Changing an antibody Fv against a bacterial acylphosphatase

The binder covered a surface of a Betaproteobacteria acylphosphatase made of one face of a helix, the loop that follows it, and the neighbouring strands. Small and hydrophobic side chains line the helix face, with charged ones at either end. All the structures here were computed rather than measured, so every effect on binding should be read as a prediction.

Target sequence: MNSVLEARRLVISGQVQGVSFRAAMVTEARRHGARGWVRNLTGGQVEAVIGGSGETVALMIAWARRGPPAALVTQVLVEEAQPEALTDYEHFIQIASL

Starting Fv: VH: DVQLQESGPGLVKPSQSLSLTCSVTGYSDDSGVIWNWIRQFPGNKLEWMGYIINKEKVNYNPSLKNRVSITRDTSKNQFFLKLNSVTAEDTARYYCTREVPLIMYWGQGTLVTVSA VL: DIVMTQSQKFMSTSVGDRVSITCKASQNIFNLIAWYQQKPGQSPKLLIYSASIRHTGVPDRFTGSGSGTDFTLTINNMKSEDLADYFCQQDLNQELTFGAGTKLELK

Computed backbone of the complex, before any changes:
């Protein structure tokens, strides 16, 4: 039983908007059973909060460093997040951009 | 069963350029794969030199002072390292690697000696 | 630049021992660390990723632990084939960095 839930906040910089980043991240999250959300930020970054087992979260971070084929990722900032922030997210979805 | 094999000259003179080829064999899904060059000095210290994703997304170790370039020929399943203006300090075993999320596969490595 | 420090360059051990190799990161890397084994004349071989997950085919006597900045690779019931160099590698950012390695030797 996977009883440990970890959560991380990612801010992804580079050429990451307009390249299907969010849609690809939803697909990748479904593959690994990750929970949380992704959105665009006004400054051109992509922001996500990812929850799951330590392995699931690590896989999603490793994926984000590369991004989808059209993306050019220059930085992934990773911060601790509280699993409680994911209470309402049973799956991984796009949410409204800022 | 993907395999990586480094090839190139084992001896290079100072001030010249070092050029290596990594040949990749076996089935490979290229989606999301990072192709690295990593070298190991006498004394075992490992240094990441850079990577390429697809044909054009490169990232290099800043400590190599723009001496390094990495390119890829997907039609031949090969990628390449060029290191300019070499000195004896560039003597090392050079590895190419295939990186998928969290897992890295290493070639056998090739020794390059920089000597007059 | 994330510096990975393996403070012990050499460790003397005996067959059957429990051996612990440590690695310290210069900043929080969460669980984003890998451990490699390298035998003489061979390339590095992945043992552990995500701090504690064994790669396929790695014997269960190898275990990884830690999070944040302090990490440990433990070999239970050490065997002669485990004599090798061991390296940690951070997996947080795109500029990969490695520890300087720890060499296991027989007493």
């Amino acid at each position: 039983m996977n009883s440990v839930l970890e959560a991380r906040r990612l801010v992804i910089s580079g050429q990451v908007q307009g390249v299907s980043f969010r849609a690809a991240m939803v697909t990748e999250a479904r593959r690994h059973g990750a929970r949380g959300w992704v959105r665009n930020l006004t400054g051109g970054q992509v922001e996500a909060v990812i929850g799951g087992s330590g392995e699931t979260v690590a896989l999603m971070i490793a994926w984000a460093r590369r991004g989808p084929p059209a993306a050019l990722v220059t930085q992934v900032l990773v911060e601790e997040a509280q699993p409680e922030a994911l209470t309402d997210y049973e799956h991984f979805i796009q949410i409204a951009s800022l | 069963d993907v395999q990586l094999q480094e090839s190139g000259p084992g001896l290079v003179k100072p001030s010249q350029s070092l050029s290596l080829t990594c040949s990749v064999t076996g089935y490979s899904d290229d989606s999301g794969v990072i192709w690295n060059w990593i070298r190991q000095f006498p004394g075992n210290k490992l240094e990441w030199m850079g990577y390429i994703i697809n044909k054009e997304k490169v990232n290099y170790n800043p400590s190599l002072k723009n001496r390094v370039s990495i390119t890829r020929d997907t039609s031949k399943n090969q990628f390449f390292l060029k290191l300019n203006s070499v000195t004896a300090e560039d003597t090392a075993r050079y590895y190419c690697t295939r990186e998928v999320p969290l897992i890295m596969y290493w070639g056998q490595g090739t020794l390059v000696t920089v000597s007059a | 630049d994330i510096v990975m420090t393996q403070s012990q360059k050499f460790m003397s051990t005996s067959v059957g021992d429990r051996v612990s190799i440590t690695c310290k990161a210069s900043q929080n890397i969460f669980n984003l660390i890998a451990w490699y084994q390298q035998k003489p004349g061979q390339s590095p071989k992945l043992l552990i990723y995500s701090a504690s997950i064994r790669h396929t085919g790695v014997p269960d006597r190898f275990t990884g632990s830690g999070s944040g900045t302090d990490f440990t690779l433990t070999i239970n019931n050490m065997k002669s084939e485990d004599l090798a160099d061991y390296f940690c590698q951070q997996d947080l950012n795109q500029e990969l960095t490695f520890g300087a390695g720890t060499k296991l030797e027989l007493k």

Binder residues carry HC (heavy chain) or LC (light chain), and all other residues belong to the target. Numbering runs sequentially along each chain, without an antibody scheme. Each step was compared with the baseline, the best design up to that point, which was at first the starting Fv.

Step 1. LC L32F put an aromatic ring in place of a CDR-L1 leucine that lay against A58 and I61 on the target helix. The change was expected to reduce affinity greatly, and the baseline stood. The variant could not be placed on the target with confidence. Extra bulk may have been awkward in this particular design, but there were no reliable contacts to confirm that.

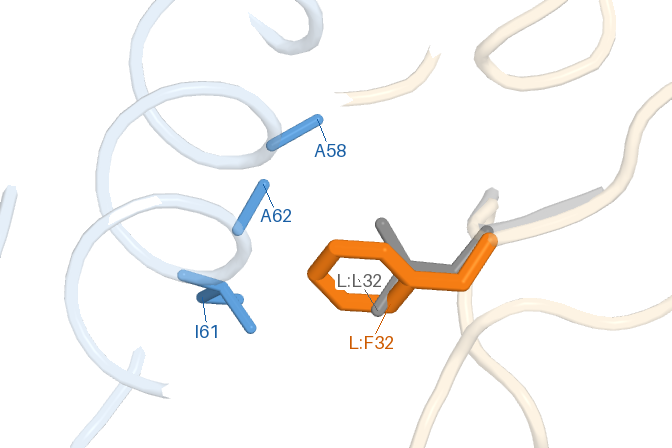
LC L32F overlaid on the baseline pose near A58, I61 and A62, with the old side chain in gray, the new one in orange and target residues in blue. Here and below, any dashes link polar atoms that lie close in one sampled model; a bond that most other predictions lack is treated as absent in the text.

Step 2. HC V33I added a carbon to a CDR-H1 valine that only grazed target R66. This was expected to reduce affinity, so valine stayed. No dependable binding arrangement emerged. Because the valine contributed so little directly, the larger side chain may have disturbed the shape of its own loop.

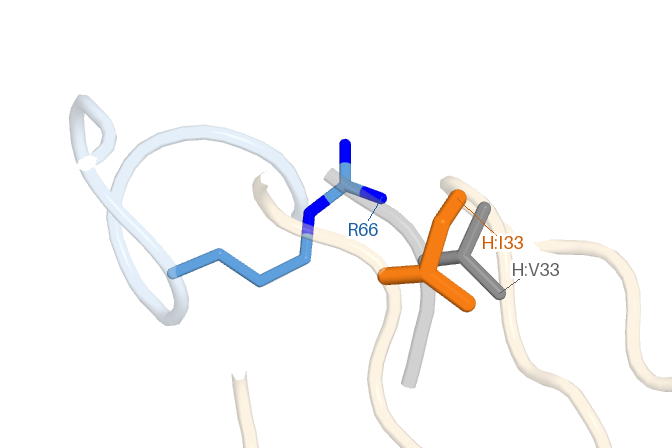
HC V33I beside target R66.

Step 3. HC N59L replaced a polar CDR-H2 residue that had no lasting contact with the target. The leucine was expected to enhance affinity, and the variant became the baseline. The new side chain made no lasting contact either, so the contacts left the gain unexplained. An effect on packing within the Fv was one possibility.

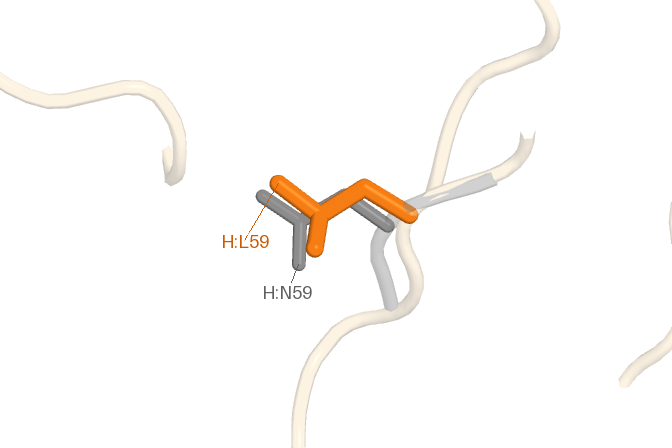
HC N59L, with no target residue near enough to be drawn.

Step 4. LC F30M changed the CDR-L1 phenylalanine that rested on R8, V78, E79 and E80 in the target's strands. A large reduction in affinity was expected, and the change was dropped. The model no longer settled on a convincing complex. Methionine is hydrophobic but narrow and flexible, and it probably could not replace a flat ring lying across valine and the carbon stems of charged side chains.

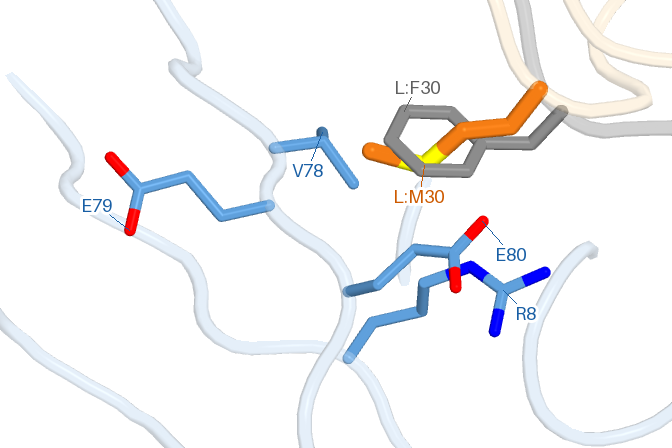
LC F30M with target R8, V78, E79 and E80.

Step 5. HC L102Y + LC F30N + LC Q94E altered three contact sites. HC L102 had sat against A58 and L59, and LC F30 against the strand patch. LC Q94 had leaned on R65 and hydrogen-bonded to the backbone of R65 and V73. Together the changes were expected to reduce affinity sharply, and none was kept. The variant's position on the target was uncertain. Tyrosine may have crowded the helix, asparagine lacked the ring, and glutamate cannot donate a hydrogen bond as glutamine does, but no single change could be blamed.

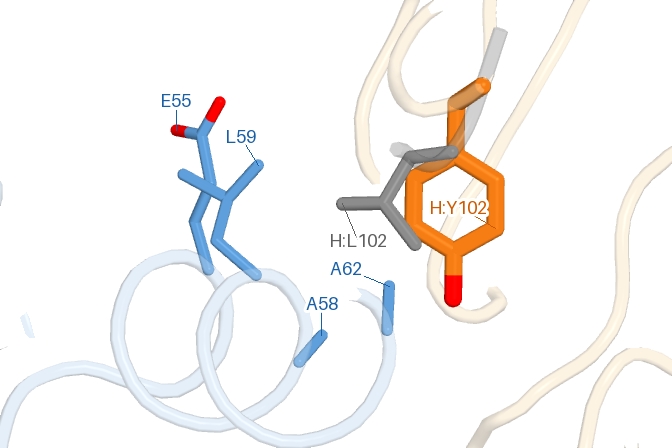
HC L102Y overlaid on the baseline pose near target E55, A58, L59 and A62.

Step 6. HC G32Q gave a side chain to a CDR-H1 glycine whose backbone hydrogen-bonded to R66. Affinity was expected to be enhanced, and this design took over as the baseline. The glutamine preserved that bond, lay against R66 and added a hydrogen bond to the backbone of G67. Its length and polar tip probably let it use space at the end of the helix that glycine had left empty.

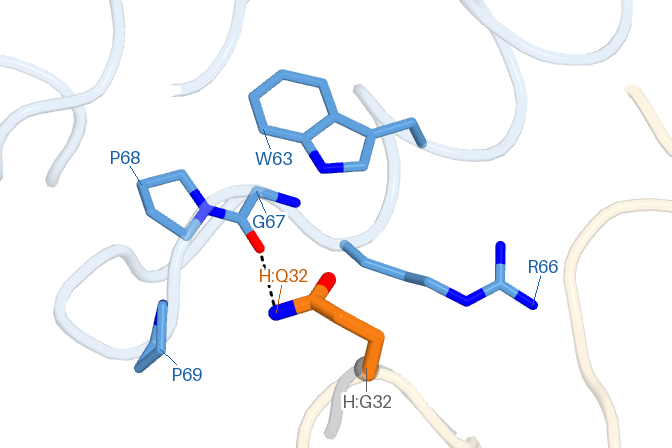
HC G32Q among target W63, R66, G67, P68 and P69.

Step 7. HC K57L removed a CDR-H2 lysine that hydrogen-bonded to the backbone of P69 and A71. The swap was expected to reduce affinity and was not carried forward. Leucine touched L72 instead, while HC N54 gained a bond to the P69 backbone and HC L102 reached A62. These additions apparently did not make up for lysine, whose reach and charged tip may be better suited to a loop with exposed carbonyls.

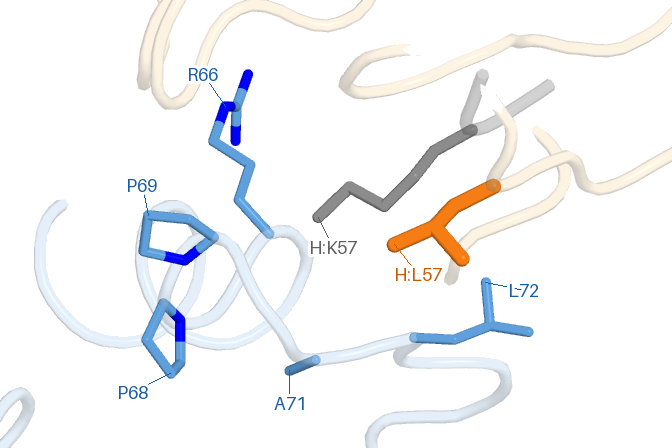
HC K57L with target R66, P68, P69, A71 and L72.

Step 8. HC E99D shortened the CDR-H3 acid that formed salt bridges with both R65 and R66. The shorter residue was expected to enhance affinity, giving a new baseline. Aspartate engaged only R66, through a salt bridge and a backbone hydrogen bond. HC N54 now touched P69 and bonded to its backbone, while HC K57 lost its bond to A71. A less flexible acid may have held one arginine more precisely, although the shift in CDR-H2 could also have contributed.

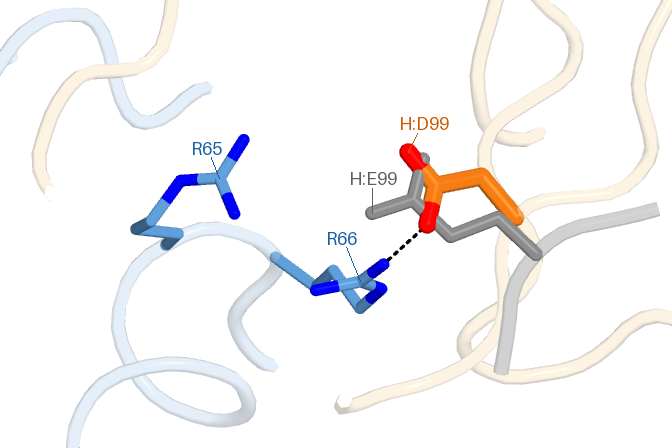
HC E99D with target R65 and R66.

Step 9. LC N31R placed a long, positive side chain where a CDR-L1 asparagine had hydrogen-bonded to the backbone of G54. The expected effect was reduced affinity, and asparagine was retained. Arginine formed a salt bridge with E6 instead. Across the interface, HC K57 gained bonds to the P69 and A71 backbone, but HC I53 left R66 and HC N54 left P69. Reaching the new partner may have shifted the Fv at a cost greater than the salt bridge repaid.

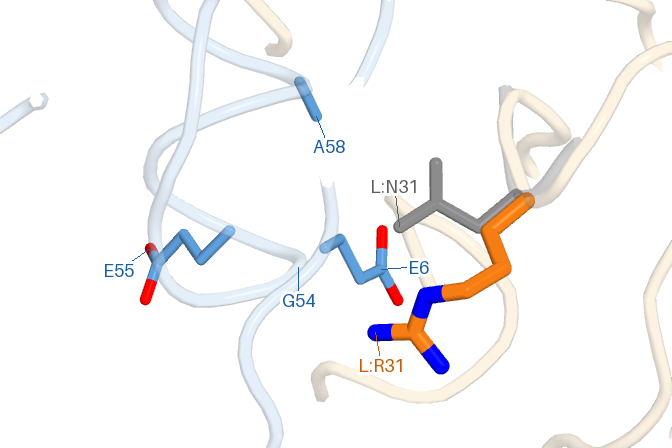
HC N31R's site is in the light chain: LC N31R is shown with target E6, G54, E55 and A58.

Step 10. HC I53N made a polar residue of a CDR-H2 isoleucine that lay against R66. Affinity was expected to remain about the same, so the baseline did not move. The asparagine took over the P69 backbone bond from HC N54. HC S31 and HC K55 now touched P69, and HC P101 touched A62, but HC Q32 lost its packing and backbone bond with R66. Gains and losses seemed to cancel.

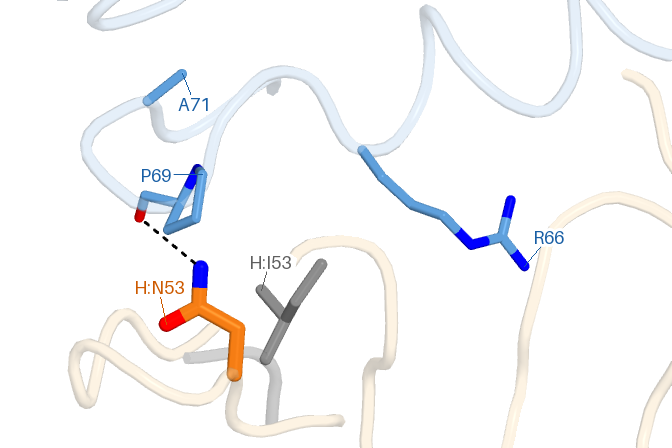
HC I53N near target R66, P69 and A71.

Step 11. HC I34L + HC K55G + LC N93Q changed three different loops. HC I34 had rested on R66, HC K55 had no persistent target contact, and the backbone of LC N93 had hydrogen-bonded to R65. The combination was expected to enhance affinity, and all three changes entered the baseline. Leucine still met R66, glycine stayed clear of the target, and glutamine kept the bond to R65. With the contacts unchanged, the cause was unclear. A closer leucine fit or an easier turn through glycine was plausible, but neither was tested alone.

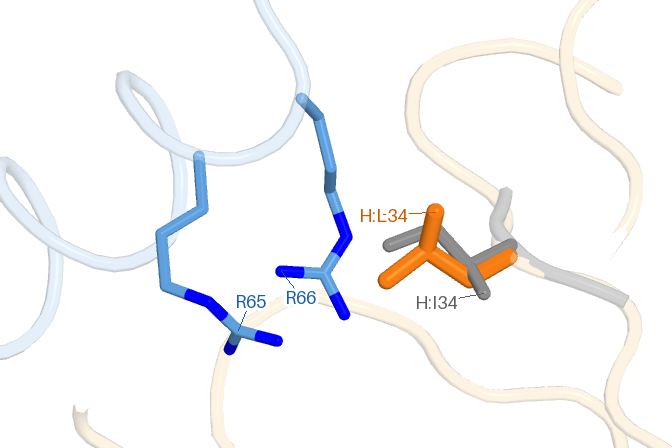
HC I34L with target R65 and R66.

Step 12. LC Y49Q replaced a framework tyrosine that hydrogen-bonded to E55. Little change in affinity was expected, and tyrosine remained in the baseline. Glutamine only brushed E55, which suggested that this bond at the rim of the interface contributed little.

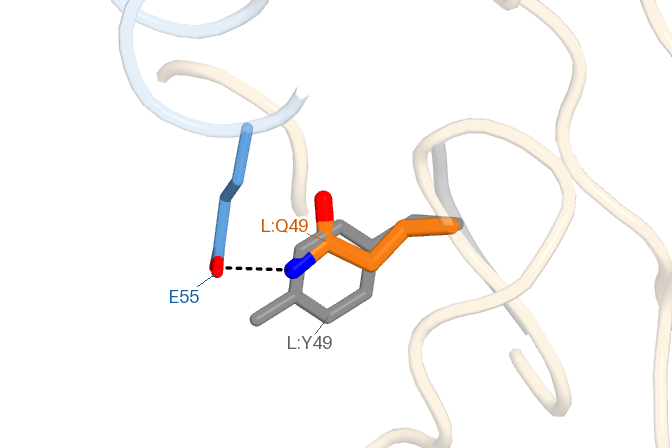
LC Y49Q beside target E55.

Step 13. LC F30A cut the ring that covered R8, V78, E79 and E80 back to a methyl group. This was expected to reduce affinity greatly, and it was discarded. Alanine reached only R8. New backbone bonds from LC D91 and LC L92 to R65, and contact between LC Q94 and V73, did not compensate. Taken with the methionine result, this pointed to a need for the ring's broad surface.

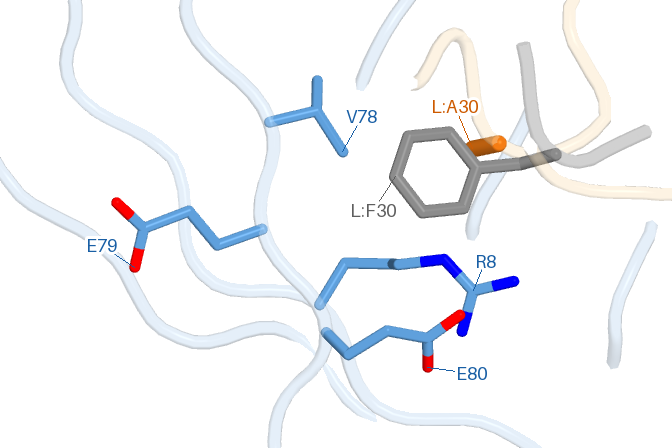
LC F30A with target R8, V78, E79 and E80.

Step 14. LC L32F was tried again on the current baseline, where the leucine still lay against A58 and I61. This time affinity was expected to be roughly unchanged, and leucine was kept. Phenylalanine met the same two residues. LC D91 traded its salt bridge with R65 for a backbone bond, LC N31 lost its bond to G54, and LC I53 left E55. The changes accepted since step 1 may have let the interface absorb the ring, a reminder that a substitution's effect can depend on its background.

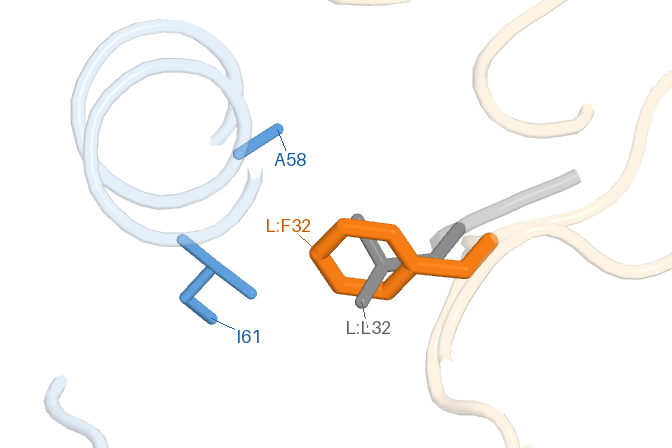
LC L32F against target A58 and I61.

Step 15. HC L34Q + HC L102F + LC L32K replaced three leucines. HC L34 had touched R66, HC L102 had covered A58, L59 and A62, and LC L32 had met A58 and I61. A steep reduction in affinity was expected, so the baseline held. No trustworthy complex was obtained. Polar or charged groups at hydrophobic contacts and extra bulk against the helix were all plausible causes, which this step could not separate.

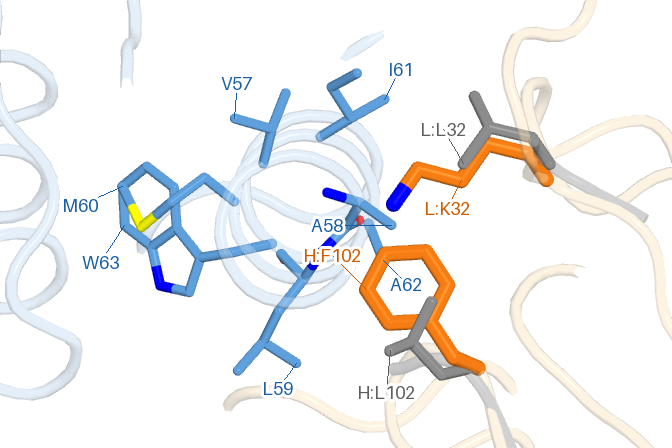
HC L102F and LC L32K overlaid on the baseline pose along target residues V57 to W63.

The best design was the baseline from step 11, carrying HC G32Q + HC I34L + HC K55G + HC N59L + HC E99D + LC N93Q. Its interface was modelled with confidence, and it was expected to enhance affinity greatly over the starting Fv.

Final Fv: VH: DVQLQESGPGLVKPSQSLSLTCSVTGYSDDSQVLWNWIRQFPGNKLEWMGYIINGEKVLYNPSLKNRVSITRDTSKNQFFLKLNSVTAEDTARYYCTRDVPLIMYWGQGTLVTVSA VL: DIVMTQSQKFMSTSVGDRVSITCKASQNIFNLIAWYQQKPGQSPKLLIYSASIRHTGVPDRFTGSGSGTDFTLTINNMKSEDLADYFCQQDLQQELTFGAGTKLELK

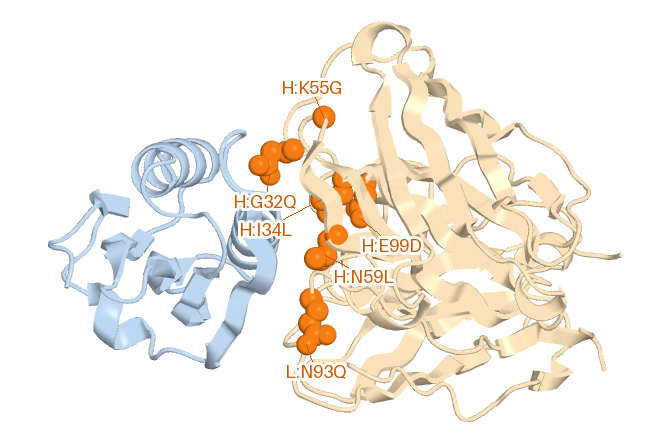
The whole final complex, with the target in pale blue, the binder in pale orange and the side chains that differ from the start as orange spheres.

The predictions favored a binder that surrounded the two target arginines at the end of the helix. R66 suited a short acid at HC 99, a long polar side chain at HC 32, and hydrophobic packing from HC L34, HC I53 and HC P101. R65 was held by a salt bridge from LC D91 and hydrogen bonds from LC Q93 and LC Q94. On the strands, the clearest preference was for phenylalanine at LC 30, spanning R8, V78, E79 and E80.

The helix face of A58, L59, I61 and A62 was covered by leucines at HC 102 and LC 32. A ring at LC 32 was at best neutral, and rings at HC 102 appeared only in combinations predicted to bind far more weakly. Lysine was preferred to leucine at HC 57, beside the target loop, although in the final model it only packed against A70, A71 and L72. LC 49 and HC 53 each tolerated a polar amide. The predictions argued against removing the LC 30 ring, enlarging HC V33 to isoleucine, or giving up LC N31 for an arginine that reached out to E6.